The target is the Stage 0 sporulation protein B (sporulation initiation phosphotransferase) from Thalassobacillus, possibly just one domain of it.

Target sequence: MRADEVMDLMRHARHDWMNELQLIQGYASMGKMDRVKEKLADVLTNADEERRLMNLNAPYLSIWLMSFNWHHPYYRLTYQVKGDKHDLRHKDITLYAQCEEVIHVMESFSDSSILYHGVLTIESYNEGSTAIEIVLKGKFSDPSLLKETLQAKDFIETVEIDKSEQYHQVTAKMNVEVKR

Starting binder, a 74-residue minibinder: MSRSEKEKKKRKDKEMFKILQIFLAIFRSLMRSLLRFVKVSDDVDPILEKIKEIMEAMFEIFEFFVKKVKKVKS

Co-folded model of the target and the binder:
């Protein structure tokens, strides 16, 4: 990654950390110590997920995830990394490209006036395979066509769409074998 | 761009990611340790002020190293 990309990422990270500490300090000054403890736990949990992400040795995927919300104003994506021991160095660019392609498709069915919430999960299964699951919750313009478009991609294992009264939930799963 | 220039750029980009990894590892470890004092403290405000100062200093040091590496390699 370029030095300017690293500097930009760290500028955003500095700002986000300062905001979190100022919020905790505000709760403390108001005597809301239960909120202080709750927010501290959240901050430390997020730091643990970042540690797990960085341990995958996957620079393109890692930077894309860490910077995602800064570049997708209508999306709020969090991530979860299950298992700290797999090394994705040889799959990094492929996983990044696949995830970006899935998000691009989802964006083309998204309404810019709606805030979408999602979770991207990276998990190792038995024998070195890596699963990525992207869940995105919001309202999509043509859910059947969205599902068909995602399912047509050769790297997609499954696509599920769950409808409720106010929103759709799209779940896209892909499975990538880690190097033998 | 020539193939040699592409390989030099790719190597330079990997070095930047390693610097980021090292910083983030140190930063997380230090912040986790510092925030433990907040959990056990009766007076949170002065501790958080010092934590904010330490955090700012760490980001400034990181920016210094990134700029130095960019300058040497440019």
């Amino acid at each position: 990654m370029r030095a300017d990309e690293v500097m930009d990422l760290m500028r955003h990270a500095r700002h986000d950390w300062m905001n979190e500490l100022q919020l905790i300090q505000g709760y403390a000054s108001m005597g809301k110590m239960d909120r202080v403890k709750e927010k501290l736990a959240d901050v430390l949990t997020n730091a643990d997920e970042e540690r797990r992400l960085m341990n995958l040795n996957a620079p393109y995927l890692s930077i894309w995830l860490m910077s995602f919300n800064w570049h997708h104003p209508y999306y709020r994506l969090t991530y979860q990394v299950k298992g700290d021991k797999h090394d994705l160095r040889h799959k990094d660019i492929t996983l990044y490209a696949q995830c970006e392609e899935v998000i691009h498709v989802m964006e083309s069915f998204s309404d810019s006036s709606i805030l979408y919430h999602g979770v991207l999960t990276i998990e190792s299964y038995n024998e070195g395979s890596t699963a990525i699951e992207i869940v995105l919750k919001g309202k999509f313009s043509d859910p059947s066509l969205l599902k068909e478009t995602l399912q047509a991609k050769d790297f997609i294992e499954t696509v599920e769409i769950d409808k409720s009264e106010q929103y759709h939930q799209v779940t896209a799963k892909m499975n990538v074998e880690v190097k033998r | 761009m020539s193939r040699s220039e592409k390989e030099k750029k790719k190597r330079k980009d990997k070095e930047m990611f390693k610097i980021l990894q090292i910083f983030l590892a140190i930063f997380r470890s230090l912040m986790r340790s510092l925030l433990r004092f907040v959990k056990v403290s009766d007076d949170v405000d002065p501790i958080l002020e010092k934590i904010k100062e330490i955090m700012e200093a760490m980001f400034e040091i990181f920016e210094f190293f990134v700029k130095k590496v960019k300058k040497v390699k440019s």

Nothing described here has been made or tested in a lab: the structures and the binding outcomes alike are computed predictions.

The first round makes two swaps in the binder, Leu24 to Phe in its first helix and Phe62 to His in its second. Against the target, the double-swap form is predicted to perform better than the starting design, so both changes are carried forward. Leu24 sits against the target's Met10, Glu50, Met54 and Met66. Phe24 gives up Met10 but reaches Leu9, Ala13 and Trp17 while keeping the rest. His62 still touches Met10 but loses Val6. The larger aromatic ring at 24 probably helps by covering more of this greasy surface, though the two swaps are not separated.

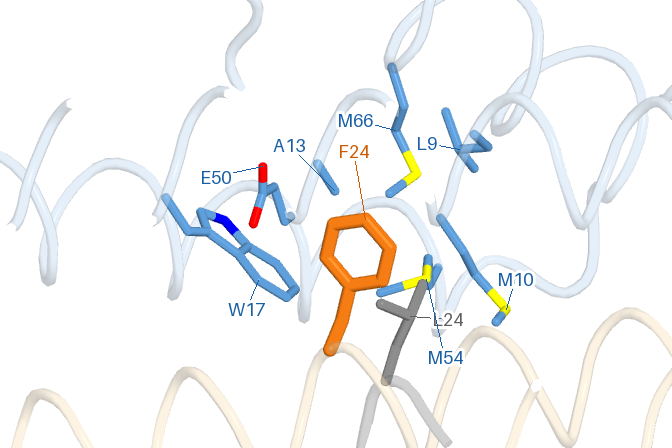
Leu24 to Phe on the binder, with the old side chain in gray, the new one in orange, and target residues Leu9, Met10, Ala13, Trp17, Glu50, Met54 and Met66 in blue. Dashes in these pictures mark polar contacts in a single prediction; the discussion ignores those that don't recur across predictions.

The next round swaps Arg32 to Trp in the binder's first helix and Met58 to Ile in its second. The binding outlook is likely neutral, and the working design stays as it was. Arg32 rests on the target's Leu44, and Trp32 does the same. Met58 touches the target's Trp17, a contact that Ile58 does not keep. Perhaps neither side chain carries much of the predicted binding, since one contact is simply preserved and the other is lost at no visible cost.

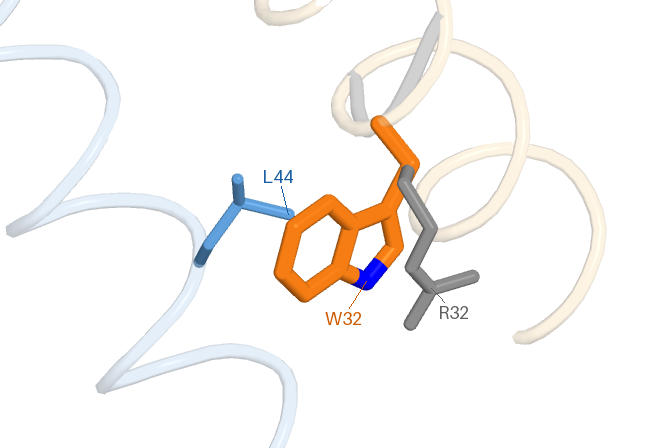
Arg32 to Trp on the binder, beside the target's Leu44.

Now two neighbors in the first helix change together: Leu20 to Glu and Gln21 to Met. The variant is thought to leave this binder far less able to bind the target, and it is set aside. In the working design, Leu20 nestles among the target's Leu9, Met10 and Ile63, while the side chain of Gln21 hydrogen-bonds to the backbone of Met54 and also packs against that residue. Afterward the whole binder shifts: Glu20 touches only Val6, and Met21 lies on Val6 and Ile63 with no hydrogen bond. A likely reason is that a charged side chain is poorly suited to such an oily patch, but the loss of Gln21 may matter too.

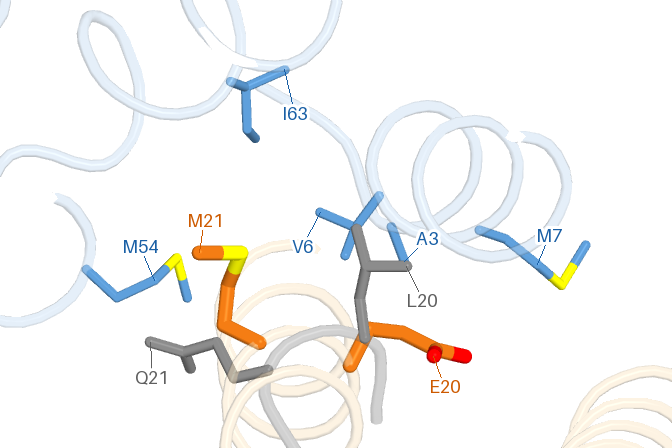
Leu20 to Glu and Gln21 to Met, with the old binder laid onto the new pose, near the target's Ala3, Val6, Met7, Met54 and Ile63.

Position 21 changes again, Gln21 to Leu, along with Phe27 to Ile one helical stretch further on. Against the target, this form is predicted to perform worse than the working design, which therefore stands. Leu21 still packs on the target's Met54 but cannot make the side-chain hydrogen bond to its backbone. Ile27 keeps Trp17 and loses Val43. The missing hydrogen bond is a plausible cause, since leucine has no polar group to replace it, yet the smaller side chain at 27 could contribute as well.

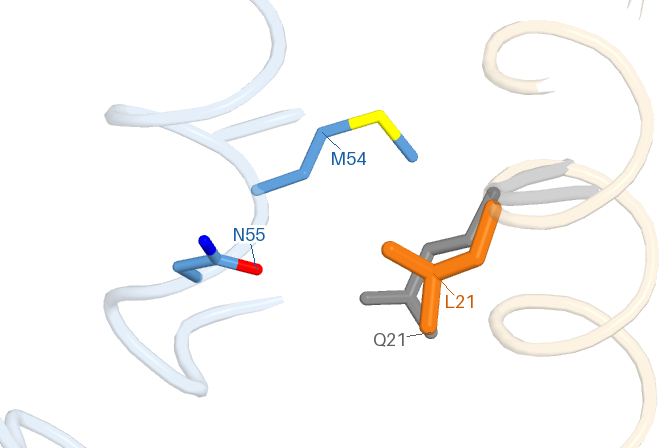
Gln21 to Leu on the binder, beside the target's Met54 and Asn55.

This round stays in the second helix, with Leu48 to Ile and Met55 to Ile. The binding outlook is likely negative, and neither swap is kept. Met55 spans the target's Trp17, Met18 and Leu21; Ile55 holds the first two but no longer meets Leu21. Ile48 actually gains Leu21 while keeping Gln25. Elsewhere, the binder's Leu20 loses Leu9 and Met10 and picks up Met54. One reading is that the shorter isoleucine at 55 fills its site less well than the long, flexible methionine, though the pair cannot be untangled.

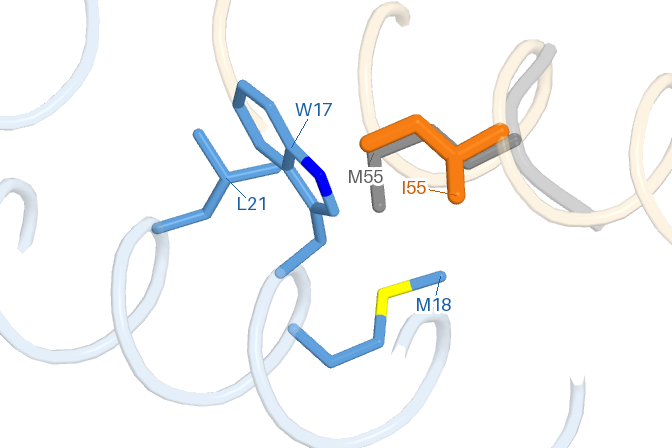
Met55 to Ile on the binder, facing the target's Trp17, Met18 and Leu21.

Back in the first helix, the swaps are Leu20 to Phe and Phe23 to Leu. The double variant is thought to leave this binder far less able to bind the target, so the working design is unchanged. Phe20 keeps Leu9, Met10 and Ile63 of the target and adds Met54 and Met66. Leu23 keeps Met10 but loses Trp17. In the second helix, the binder's Phe59 also loses Met7 and Arg11 while gaining Trp17. The contacts do not account for so large a drop: Phe20 touches more of the target, not less.

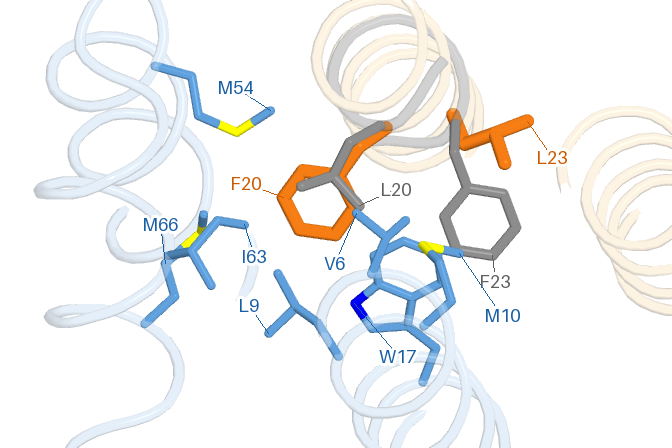
Leu20 to Phe and Phe23 to Leu on the binder, among the target's Val6, Leu9, Met10, Trp17, Met54, Ile63 and Met66.

The following round trims one aromatic and charges another: Phe23 to Ala in the first helix, Phe59 to Asp in the second. Against the target, this form is predicted to perform on a par with the working design, and the swaps are not carried forward. Ala23 leaves only faint contact with the target's Met10 and Trp17. Phe59 packs on Met7, Met10, Arg11 and Arg14; Asp59 gives up that packing and forms a salt bridge with Arg14. The new pairing of opposite charges may offset some of the lost packing.

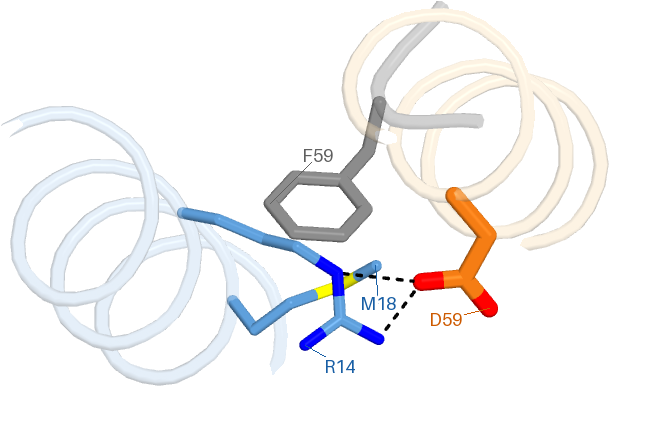
Phe59 to Asp on the binder, with the old binder laid onto the new pose, near the target's Arg14 and Met18.

Next, Phe24 returns to Leu in the first helix while Glu56 becomes Asp in the second. The binding outlook is likely negative, and Phe24 and Glu56 both stay. Leu24 still contacts the target's Trp17, Glu50, Met54 and Met66 but loses Leu9 and Ala13. Asp56 preserves the salt bridge with Arg14 but drops its packing on Met18. Both side chains are smaller than those they replace, so a less well covered surface is a reasonable explanation, with the blame shared between them.

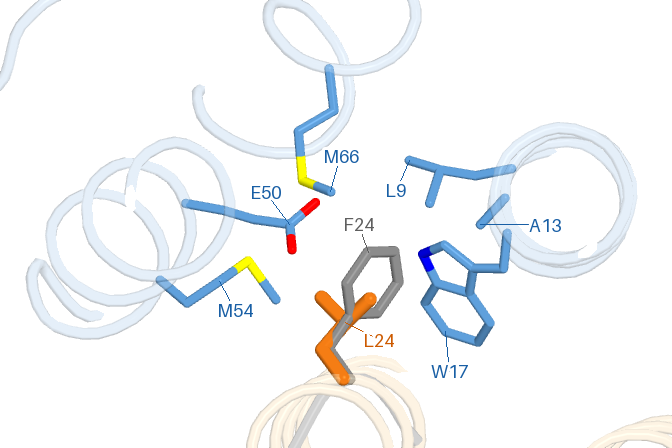
Phe24 to Leu on the binder, facing the target's Leu9, Ala13, Trp17, Glu50, Met54 and Met66.

Two more first-helix positions change: Phe17 to Ser and Met31 to Ile. This variant is thought to leave the binder far less able to bind the target, and the working design holds. Phe17 lies across the target's Met1, Met54, Pro59 and Ser62, whereas Ser17 makes only slight contact with Met54 and Pro59. Gln21 also loses its hydrogen bond to the backbone of Met54. Ile31 trades Leu21 for Leu40 and keeps Val43 and Leu44. The small, polar serine probably leaves the region around position 17 underfilled, though Ile31 is not cleared of blame.

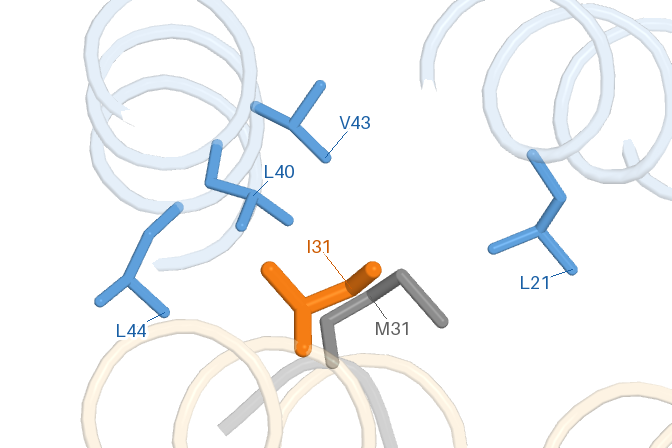
Met31 to Ile on the binder, beside the target's Leu21, Leu40, Val43 and Leu44.

Position 17 now takes a larger ring, Phe17 to Trp, together with Phe24 to Tyr. Against the target, the pair is predicted to perform on a par with the working design, which remains in place. Trp17 retains all the contacts of Phe17 and adds Ile63. Tyr24 keeps Trp17, Glu50, Met54 and Met66 of the target but loses Leu9 and Ala13. It may be that gains at one site balance losses at the other, but the round cannot show this.

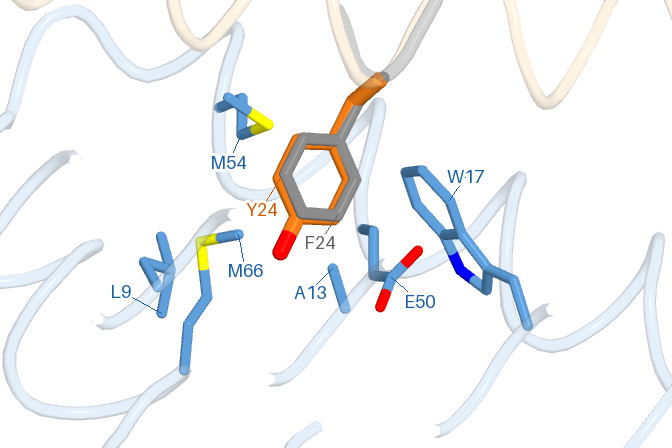
Phe24 to Tyr on the binder, facing the target's Leu9, Ala13, Trp17, Glu50, Met54 and Met66.

The largest aromatic is tried at 24, Phe24 to Trp, alongside Leu35 to Val further down the first helix. The binding outlook is likely negative, so both swaps are dropped. Trp24 keeps every contact of Phe24, adds Met10, and hydrogen-bonds to the target's Glu50. Val35 keeps Leu40 but loses Leu44, and the binder's Phe23 no longer touches Trp17. The richer contacts at 24 do not explain the decline, which is a useful warning that more contact does not always mean better predicted binding.

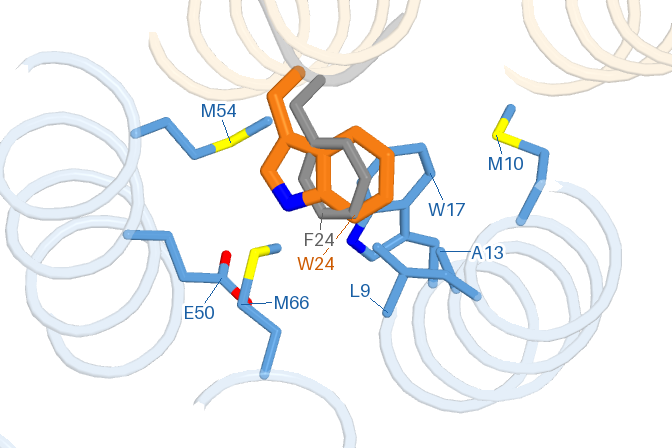
Phe24 to Trp on the binder, among the target's Leu9, Met10, Ala13, Trp17, Glu50, Met54 and Met66.

A charge reversal follows, Arg28 to Asp in the first helix, with His62 to Leu in the second. The variant is thought to leave this binder less able to bind the target, and the working design is kept. Arg28 packs on Ala47 and Arg51, although it sits close to the like charge of Arg51. Asp28 keeps only Ala47 and now lies near Glu50, another like charge. Leu62 still rests on Met10, just as His62 does. The reversal seems to exchange one repulsion for another while losing some packing, which may contribute to the result.

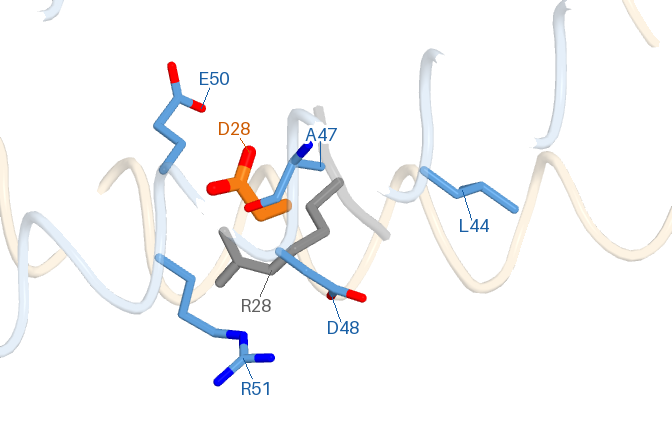
Arg28 to Asp on the binder, near the target's Leu44, Ala47, Asp48, Glu50 and Arg51.

Two positions toward the ends of the helices come next: Val38 to Phe near the end of the first, and Val66 to Ala late in the second. Against the target, this form is predicted to perform on a par with the working design, and neither swap is adopted. Phe38 keeps Val36 of the target and exchanges Leu40 for Lys37. Ala66 loses Ala3 and Met7, leaving a slight touch on Met10. These sites appear tolerant, at least when changed together.

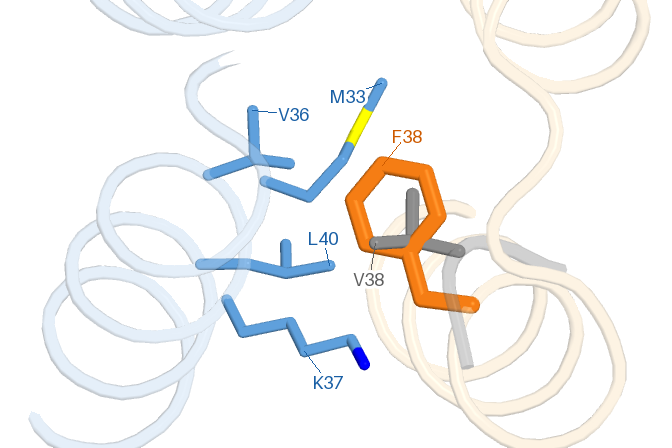
Val38 to Phe on the binder, beside the target's Met33, Val36, Lys37 and Leu40.

The next round puts a positive charge in the first helix, Met31 to Arg, and a proline in the second, Glu63 to Pro. The binding outlook is likely strongly negative, and the working design carries on. Arg31 keeps Val43 and Leu44, exchanges Leu21 for Trp17, and gains a salt bridge with the target's Glu20. Pro63 keeps Met7 and adds Met10. Since the local contacts look adequate, a likelier culprit is proline itself, which tends to disrupt a helix when placed within one.

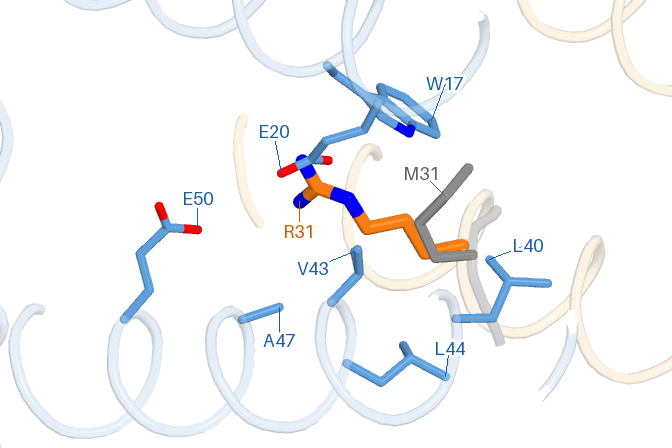
Met31 to Arg on the binder, near the target's Trp17, Glu20, Leu40, Val43, Leu44, Ala47 and Glu50.

Leu20 to His and Phe24 to Tyr now share a round in the first helix. This variant is thought to leave the binder less able to bind the target, so Leu20 and Phe24 remain. His20 keeps Leu9 and Met10 and exchanges Ile63 for Met54. Tyr24 holds Ala13, Glu50 and Met54 but loses Leu9, Trp17 and Met66. Adding polarity at two neighboring greasy sites is a plausible reason, without showing which swap costs more.

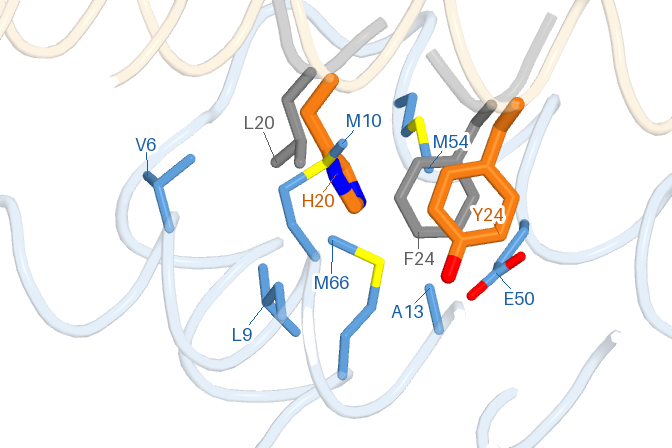
Leu20 to His and Phe24 to Tyr on the binder, among the target's Val6, Leu9, Met10, Ala13, Glu50, Met54 and Met66.

The round after that swaps Phe17 to Tyr in the first helix and Met58 to Thr in the second. Against the target, this form is predicted to perform better than the working design, and both swaps are carried forward. Tyr17 keeps the packing of Phe17 on Met1, Met54, Pro59 and Ser62, and its side chain adds hydrogen bonds to Ser62 and to the backbone of Met54. Thr58 moves from Trp17 to Met18. Tyrosine's hydroxyl, which phenylalanine lacks, probably helps by adding polar contacts without giving up the ring, although Thr58 may share the credit.

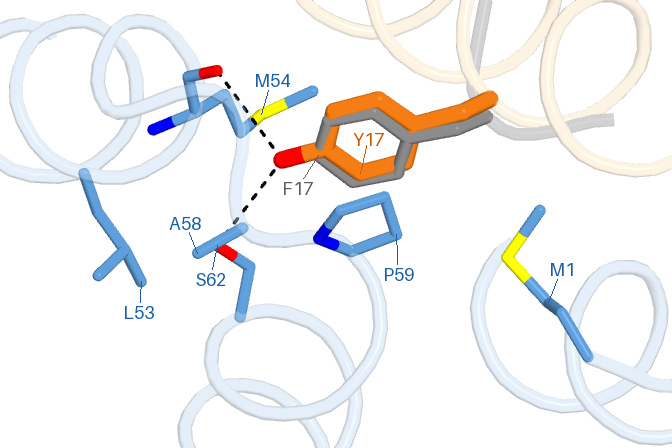
Phe17 to Tyr on the binder, facing the target's Met1, Leu53, Met54, Ala58, Pro59 and Ser62.

That is the final round, and its product is the best design overall, predicted to bind far better than the starting one. It differs by four swaps: Phe17 to Tyr, Leu24 to Phe, Met58 to Thr and Phe62 to His.

Final binder: MSRSEKEKKKRKDKEMYKILQIFFAIFRSLMRSLLRFVKVSDDVDPILEKIKEIMEATFEIHEFFVKKVKKVKS

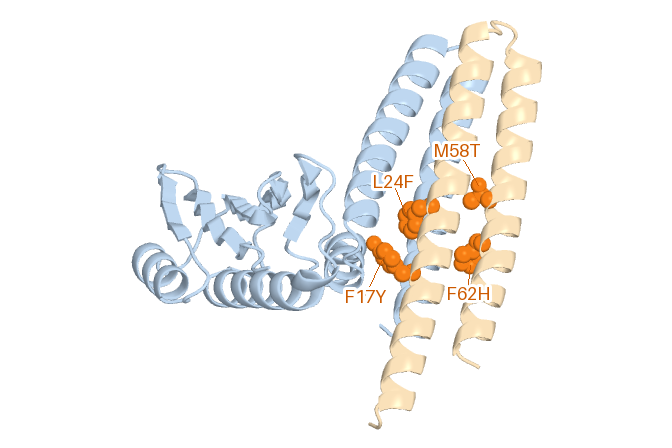
The whole final complex, with the target in pale blue, the binder in pale orange, and the side chains that differ from the start as orange spheres.

What this target wants, as far as the predictions go, is a first helix that is greasy in the middle with a few well-placed polar groups. At 17 they favor a large aromatic, with tyrosine in the best design, and they disfavor serine. At 20 they favor leucine: Glu, Phe and His each appear in weaker variants. At 21 they favor glutamine, whose side chain reaches the backbone of Met54; both Met and Leu lose that bond. At 24 they favor phenylalanine. Leu and Trp both appear in weaker pairs, while Tyr is neutral in one pair and worse in another.

Methionine is the safer choice at 31 and 55. The second helix takes several changes without predicted loss, including those at 58, 59 and 66, but a proline inside it looks risky. Avoid charge in the oily patch around Leu9, Met10 and Ile63, and do not judge a swap by its contacts alone. Because every round changes two residues, each of these lessons is a lead to be checked with single swaps, not a settled rule.